Biochemist: The target is a DUF3892 domain-containing protein from Microcystis aeruginosa EAWAG127a.

Target sequence: MQLIEAMATDRARRVTTKYGERTVIDCVRRDNGEKVTVWRGGDDEYSQKHVIRNARLTLTLDNKGKYSLVEDPNLVNLGQPYPLKPCR

Starting nanobody, numbered sequentially: EVQLVESGGGLVQPGGSLRLSCAASGRTSDIFTIGWFRQAPGQEREFVALILASDDFTDYSDSAKGRFTISRDNAKNTVYLQMNSLKPEDTGVYFCAAVFDDPLNTRYWGQGTQVTVSS

Predicted complex (target, then binder):
């Protein structure tokens, strides 16, 4: 598992798929300029609130090439009612 | 395929300015980003700045922010890096790179241009 710095190129947006609502985050990897698309759940309040154009994001990249957003624990307490990240 | 040619490097005193150019030719319509990277002797290549090909989105490394400006002239298929307030730690070979919007994120590199900041 690798930590990757990226920048959101647009606000997180909801999309309708044949499997229901999903959240899409389009970003660019800062270390190499590559396009990355991250998919999350359709009612993902963290992304809808905090992923805006030019937001600096930390992603994980697993050994299968899947990118996932790492939520900033400093932002989790800003009006989102869910627990702090359990592994600091 | 795309070809990238950098120019504008040179020797400059601390506090000086340089403007690098990256001229792109070939299949330029498929480009997602153009960026500048630099490599000092004995160090890994590091990100400096990037610009999206299709809008005015830009991003900068922490060391470049506030001092460097990336811009684009679509008529010339050229991306510029204006470097101000240069410091000795900015010394290195500066490469431009183009990343395509395809499933493999195909990347093309220029040959590089030397920037030396020294008194």
């Amino acid at each position: 598992m690798q930590l990757i710095e990226a920048m959101a190129t647009d606000r997180a947006r909801r999309v309708t798929t044949k499997y229901g609502e999903r959240t899409v985050i389009d970003c660019v990897r800062r270390d190499n300029g590559e396009k990355v698309t991250v998919w999350r759940g359709g009612d993902d309040e963290y992304s809808q609130k905090h992923v805006i154009r030019n937001a600096r994001l930390t992603l994980t990249l697993d050994n299968k090439g899947k990118y996932s957003l790492v939520e900033d624990p400093n932002l989790v307490n800003l009006g989102q009612p869910y627990p702090l990240k359990p592994c600091r | 395929e795309v070809q990238l040619v950098e120019s504008g490097g040179g020797l400059v005193q601390p506090g000086g300015s340089l403007r690098l150019s990256c001229a792109a030719s070939g299949r330029t319509s498929d480009i997602f980003t153009i960026g500048w990277f630099r490599q000092a002797p004995g160090q890994e290549r590091e990100f400096v700045a990037l610009i999206l090909a299709s809008d005015d989105f830009t991003d900068y490394s922490d060391s470049a922010k506030g001092r460097f400006t990336i811009s684009r002239d679509n008529a010339k298929n050229t991306v510029y890096l204006q470097m101000n307030s240069l410091k000795p730690e900015d010394t290195g070979v500066y490469f431009c790179a183009a990343v395509f919007d395809d499933p493999l994120n195909t990347r093309y590199w220029g040959q590089g241009t030397q920037v030396t900041v020294s008194s």

Structural biologist: Every structure and binding outcome here is a computed prediction, not a measurement.

Biochemist: In the first round, which direction does predicted binding move with L52F?

Structural biologist: Sharply downward, so the starting design remains our template, the best so far. The binder's Leu52, in CDR2, rests against target Thr9. With phenylalanine, no reliable complex emerges, perhaps because the larger, rigid ring doesn't fit.

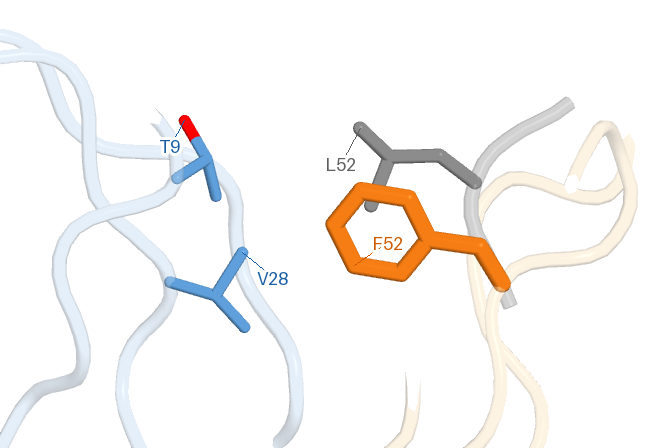
L52F near target Thr9 and Val28, with the old side chain gray, the new one orange and target residues blue. Here and below, any dashes link polar atoms that lie close in one sampled model; some don't hold up in repeat predictions, and the text doesn't count them.

Biochemist: Would an N105L variant lose grip on the target?

Structural biologist: No, its predicted grip stays about the same, and the template stands. Asn105 in CDR3 lies against target Glu34, and leucine does likewise, so the amide seems dispensable.

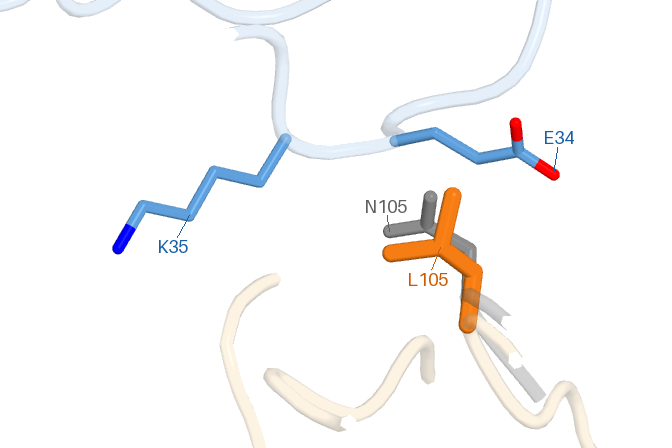
N105L beside target Glu34 and Lys35.

Biochemist: Is the nanobody a worse binder after N105G?

Structural biologist: No, it is predicted to bind about as well, and we keep the template. Glycine only grazes target Glu34, while binder Asp59 gains packing against target Arg30. Side chain 105 apparently contributes little.

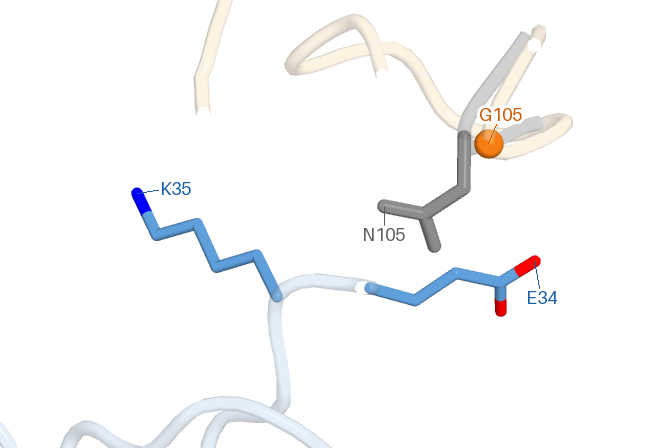
N105G beside target Glu34 and Lys35.

Biochemist: Where does binding go with F57Y+D59S+R107P?

Structural biologist: Far downward in the prediction, with no trustworthy pose. In the template's CDR2, Phe57 contacts target Met7, Ala8, Thr9, Val28, Arg53 and Asn54, while Asp59 forms a salt bridge with target Arg30. Arg107 in CDR3 hydrogen-bonds to the backbone of target Asn32. An added hydroxyl, a lost charge or proline's constrained backbone could each be responsible.

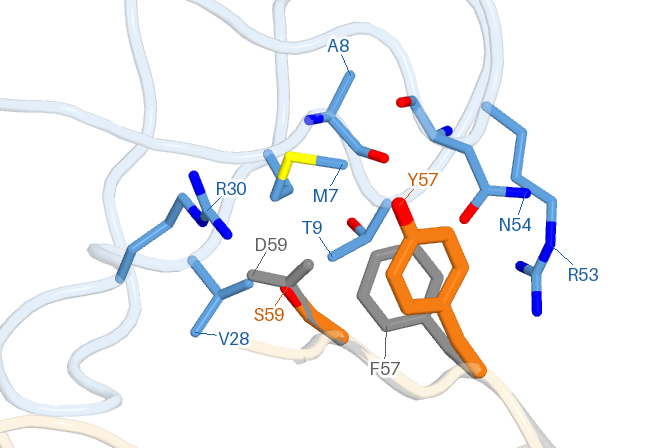
F57Y and D59S overlaid on the template's pose, near target Met7, Thr9, Arg30 and Arg53.

Biochemist: Would D55E+R107T loosen the grip?

Structural biologist: No, the modelled grip tightens, making this the new template. In CDR2, the longer Glu55 keeps aspartate's salt bridge to target Arg53, while neighboring Asp56 trades its own bridge for a backbone hydrogen bond to that arginine. Thr107 gives up Arg107's hold on target Asn32. These contacts don't clearly explain the gain, and neither edit can be credited alone.

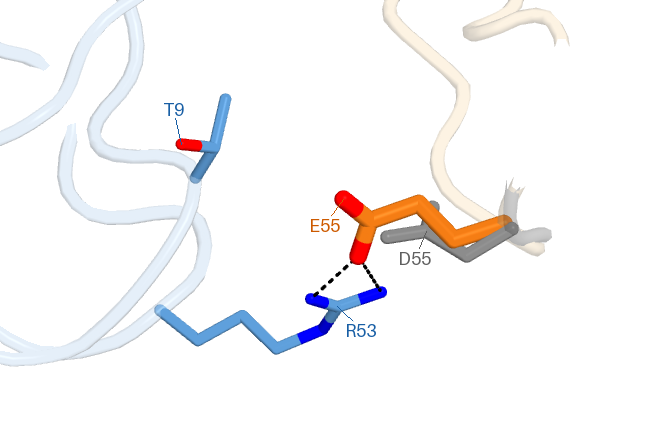
D55E near target Thr9 and Arg53.

Biochemist: Does E55Q+V99H make a worse binder than this template?

Structural biologist: Yes, much worse by prediction, with no dependable pose. Glutamine removes the charge that pairs Glu55 with target Arg53. Histidine puts a ring where Val99, in CDR3, sits against target Gly33 and Glu34, possibly crowding them. Either could do the damage.

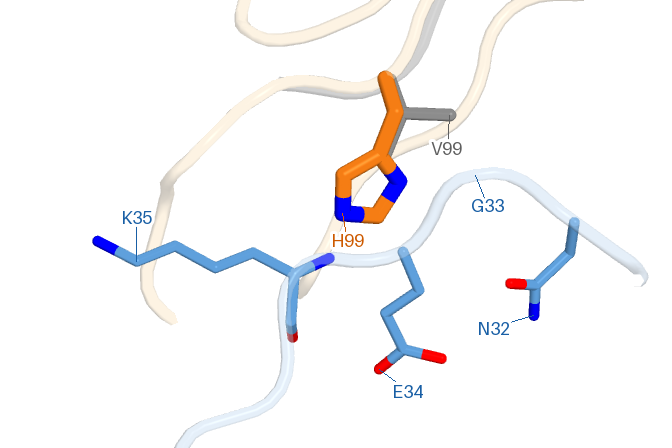
V99H beside target Asn32, Gly33, Glu34 and Lys35.

Biochemist: Which way does F32I+F57Y+D101V take binding?

Structural biologist: Steeply down, the prediction says, and the docking becomes uncertain. The template's Phe32, in CDR1, touches target Val28 and Lys35, and Asp101, in CDR3, forms a salt bridge with that lysine. The variant loses both ring and charge, and adds a hydroxyl to the packed Phe57. Tyr57 now appears in two poor variants, but never alone.

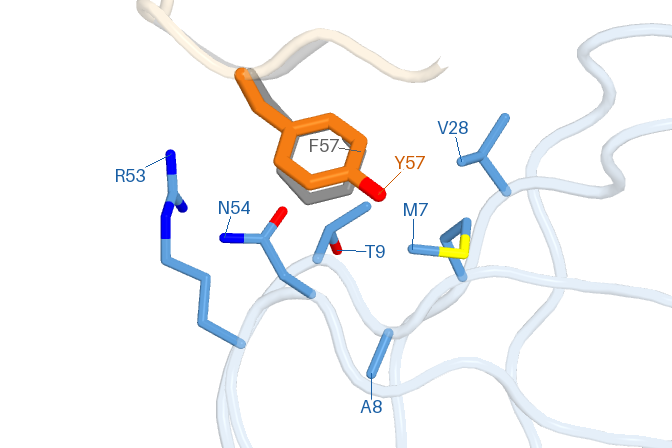
F57Y overlaid on the template's pose, near target Met7, Ala8, Thr9, Arg53 and Asn54.

Biochemist: Would the nanobody lose its hold with D59N?

Structural biologist: Yes, its predicted hold loosens greatly, leaving no convincing complex. Asp59 lies against target Met7 and Arg30, pairing with the arginine's charge. Asparagine has nearly the same shape but is neutral, which suggests the negative charge matters.

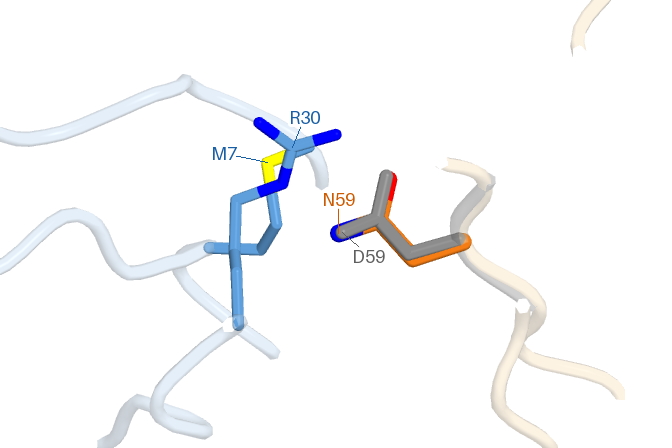
D59N overlaid on the template's pose, beside target Met7 and Arg30.

Biochemist: Is it a poorer binder after D101L?

Structural biologist: Yes, it is predicted to bind worse. Asp101 offers target Lys35 both packing and a salt bridge, whereas uncharged leucine hardly reaches it. A new hydrogen bond from binder Asn105 to target Glu34 apparently doesn't compensate.

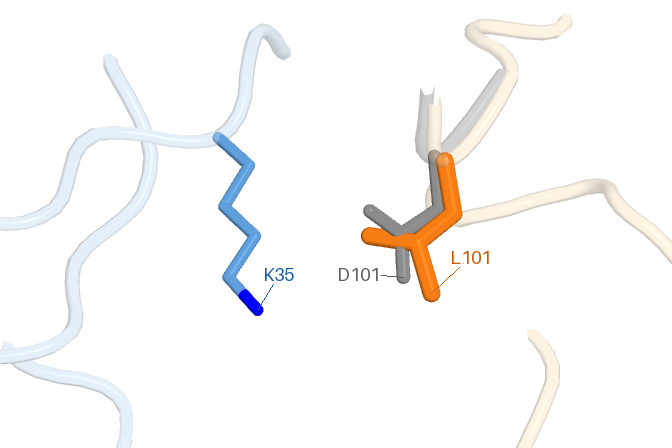
D101L beside target Lys35.

Biochemist: How does binding move with L52M+D56L+F57D?

Structural biologist: Far downward in the model, with no credible pose. These CDR2 edits alter Leu52's contact with target Thr9, Asp56 beside target Arg53, and Phe57's broad packing surface. Swapping that ring for a small charged group is a plausible cause, though it isn't isolated.

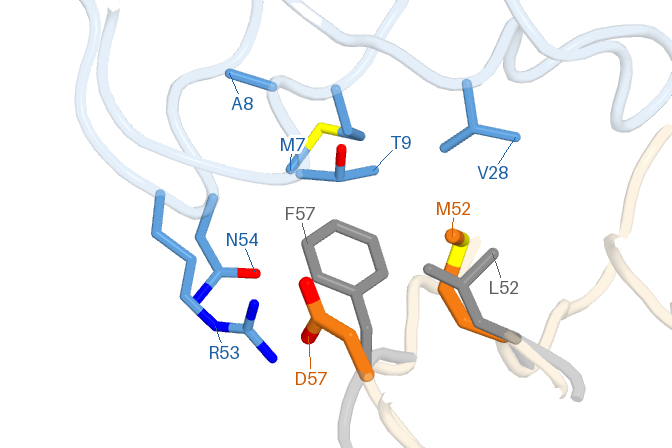
F57D and L52M overlaid on the template's pose, near target Met7, Thr9, Arg53 and Asn54.

Biochemist: Would S54K+V99N+L104R cost any grip?

Structural biologist: No, the computed grip tightens, and this becomes the template. Asn99 keeps valine's packing on target Gly33 and Glu34 and adds hydrogen bonds to the backbone of target Asn32 and Gly33. Binder Leu50 and Trp109 gain contacts with that loop region, while binder Phe32, Thr33 and Asn105 lose some packing. Positions 54 in CDR2 and 104 in CDR3 make no lasting contact before or after. Asn99 is the likeliest contributor, but the three edits come together.

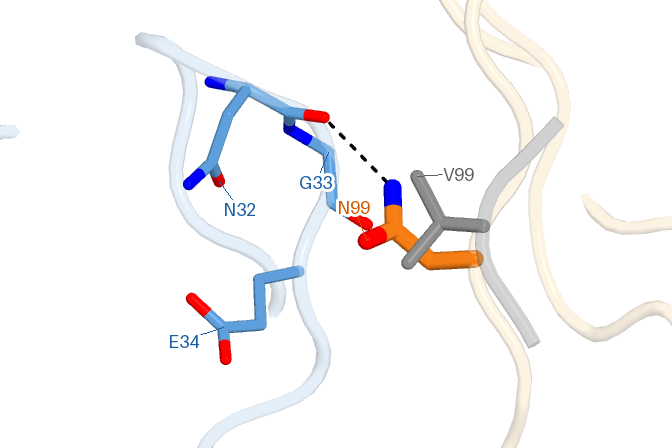
V99N beside target Asn32, Gly33 and Glu34.

Biochemist: Does T33N leave a worse binder than the new template?

Structural biologist: Yes, a far worse one by prediction, without a reliable pose. Thr33 in CDR1 hydrogen-bonds to the backbone of target Gly33. Asparagine can hydrogen-bond too, but its longer reach may not suit so close an approach.

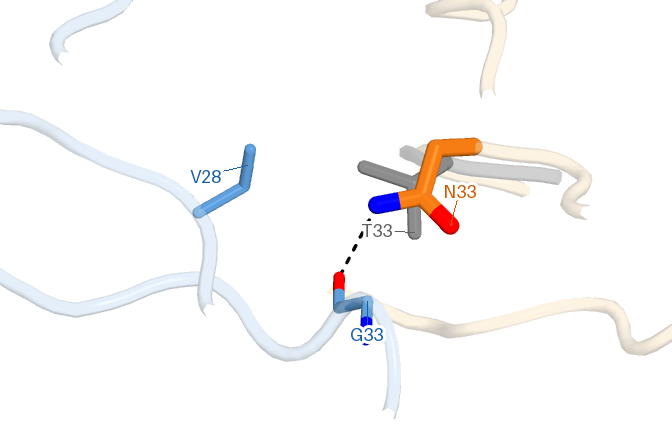
T33N near target Val28 and Gly33.

Biochemist: In which direction does K54S+N99V+T107R, which restores three starting residues, move binding?

Structural biologist: Strongly downward, as modelled. Position 54 still makes no stable contact. Arg107 regains its hydrogen bond to target Asn32 and adds a salt bridge to target Glu34, but Val99 loses asparagine's backbone bonds. Binder Phe37, Phe47 and Leu50 also lose contacts with target Asp31, Arg30 and Gly33, respectively, though binder Phe32 and Asp59 gain some. An extra salt bridge evidently doesn't guarantee a better design.

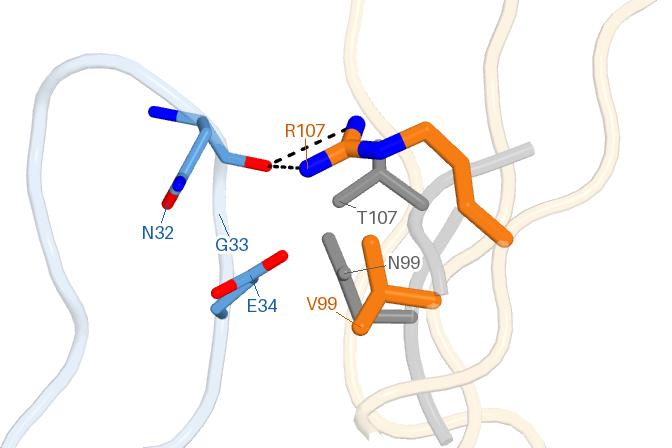
N99V and T107R beside target Asn32, Gly33 and Glu34.

Biochemist: Would a D30S+T33N+N99V variant lose grip?

Structural biologist: Yes, the expected grip is far looser, and no pose is convincing. Asp30 in CDR1 has no consistent target contact, but Thr33 and Asn99 both hydrogen-bond to the backbone of target Gly33. T33N does badly alone, so it could account for this without the other edits.

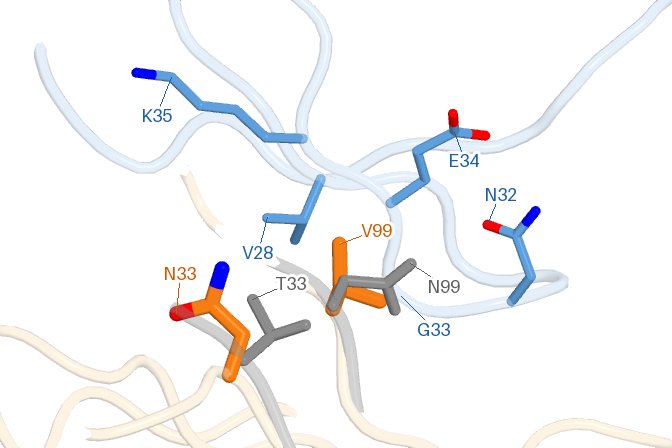
N99V and T33N overlaid on the template's pose, near target Asn32, Gly33 and Glu34.

Biochemist: Is the nanobody worse off after L50M?

Structural biologist: Yes, it is predicted to bind much worse. Leu50 in CDR2 touches target Val28 and Gly33, while methionine keeps only Val28. Branched leucine may fill the space better than a flexible chain, although one lost contact hardly explains so large a drop.

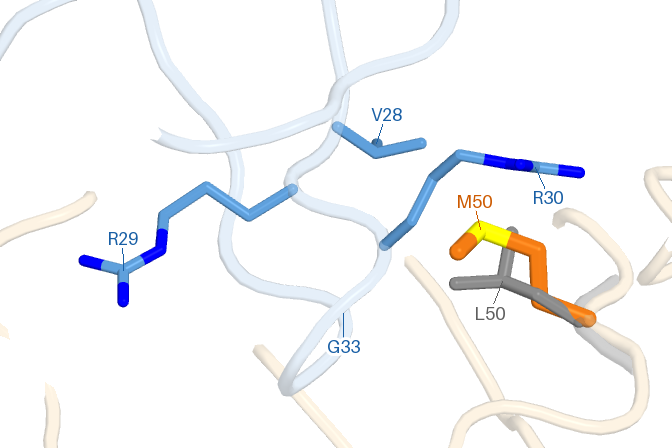
L50M near target Val28, Arg30 and Gly33.

Biochemist: Which direction does binding take with T33S?

Structural biologist: Upward in the prediction, so the edit joins the template. Serine keeps the hydrogen bond to the backbone of target Gly33 while shedding threonine's methyl group. Binder Phe32 regains target Val28, and binder Phe57 loses target Met7. Together with T33N, this suggests a tight spot suited to a small hydroxyl side chain.

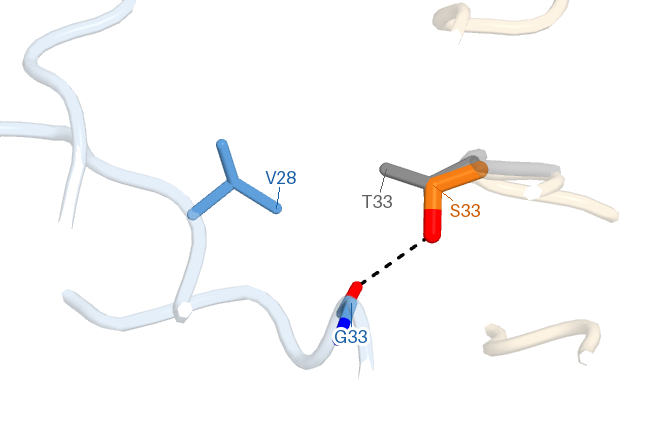
T33S near target Val28 and Gly33.

Biochemist: Which design is best overall?

Structural biologist: This last template, carrying T33S+S54K+D55E+V99N+L104R+R107T. It is predicted to bind far better than the start, with moderate confidence in the modelled interface.

Final sequence: EVQLVESGGGLVQPGGSLRLSCAASGRTSDIFSIGWFRQAPGQEREFVALILAKEDFTDYSDSAKGRFTISRDNAKNTVYLQMNSLKPEDTGVYFCAANFDDPRNTTYWGQGTQVTVSS

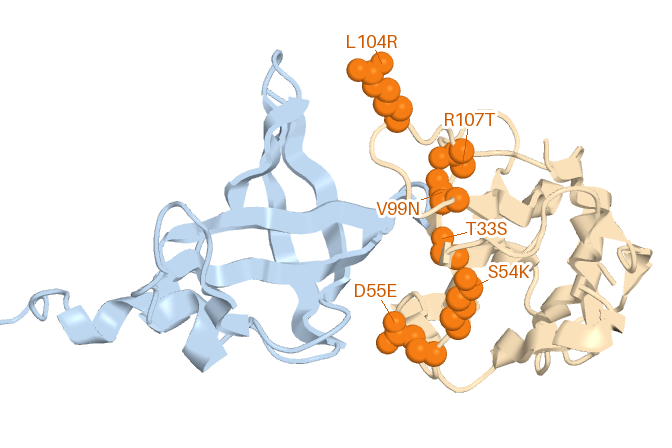
The final complex, with the target pale blue, the binder pale orange and side chains that differ from the start as orange spheres.

Biochemist: So what does this target want from a binder?

Structural biologist: The predictions favor small polar side chains against the target's backbone at Asn32 and Gly33: serine at binder position 33 and probably asparagine at 99. They also favor acidic partners for its basic residues, with Asp59 at target Arg30 and Asp101 at target Lys35. Framework Asp62 pairs with target Arg56 too, though that is untested.

Around these, they favor well-fitted hydrophobic packing: Leu50 on target Val28 and Gly33, Leu52 on target Thr9, and probably Phe57 across target Ala8, Thr9, Arg53 and Asn54. Binder Phe32, Phe37, Phe47 and Trp109 add further aromatic contacts, while position 105 is tolerant.

The changes to avoid are neutralizing binder position 59 or 101, or placing asparagine at 33, methionine at 50 or phenylalanine at 52. Replacing Phe57 or putting histidine at 99 also looks risky, though that evidence comes only from combined edits.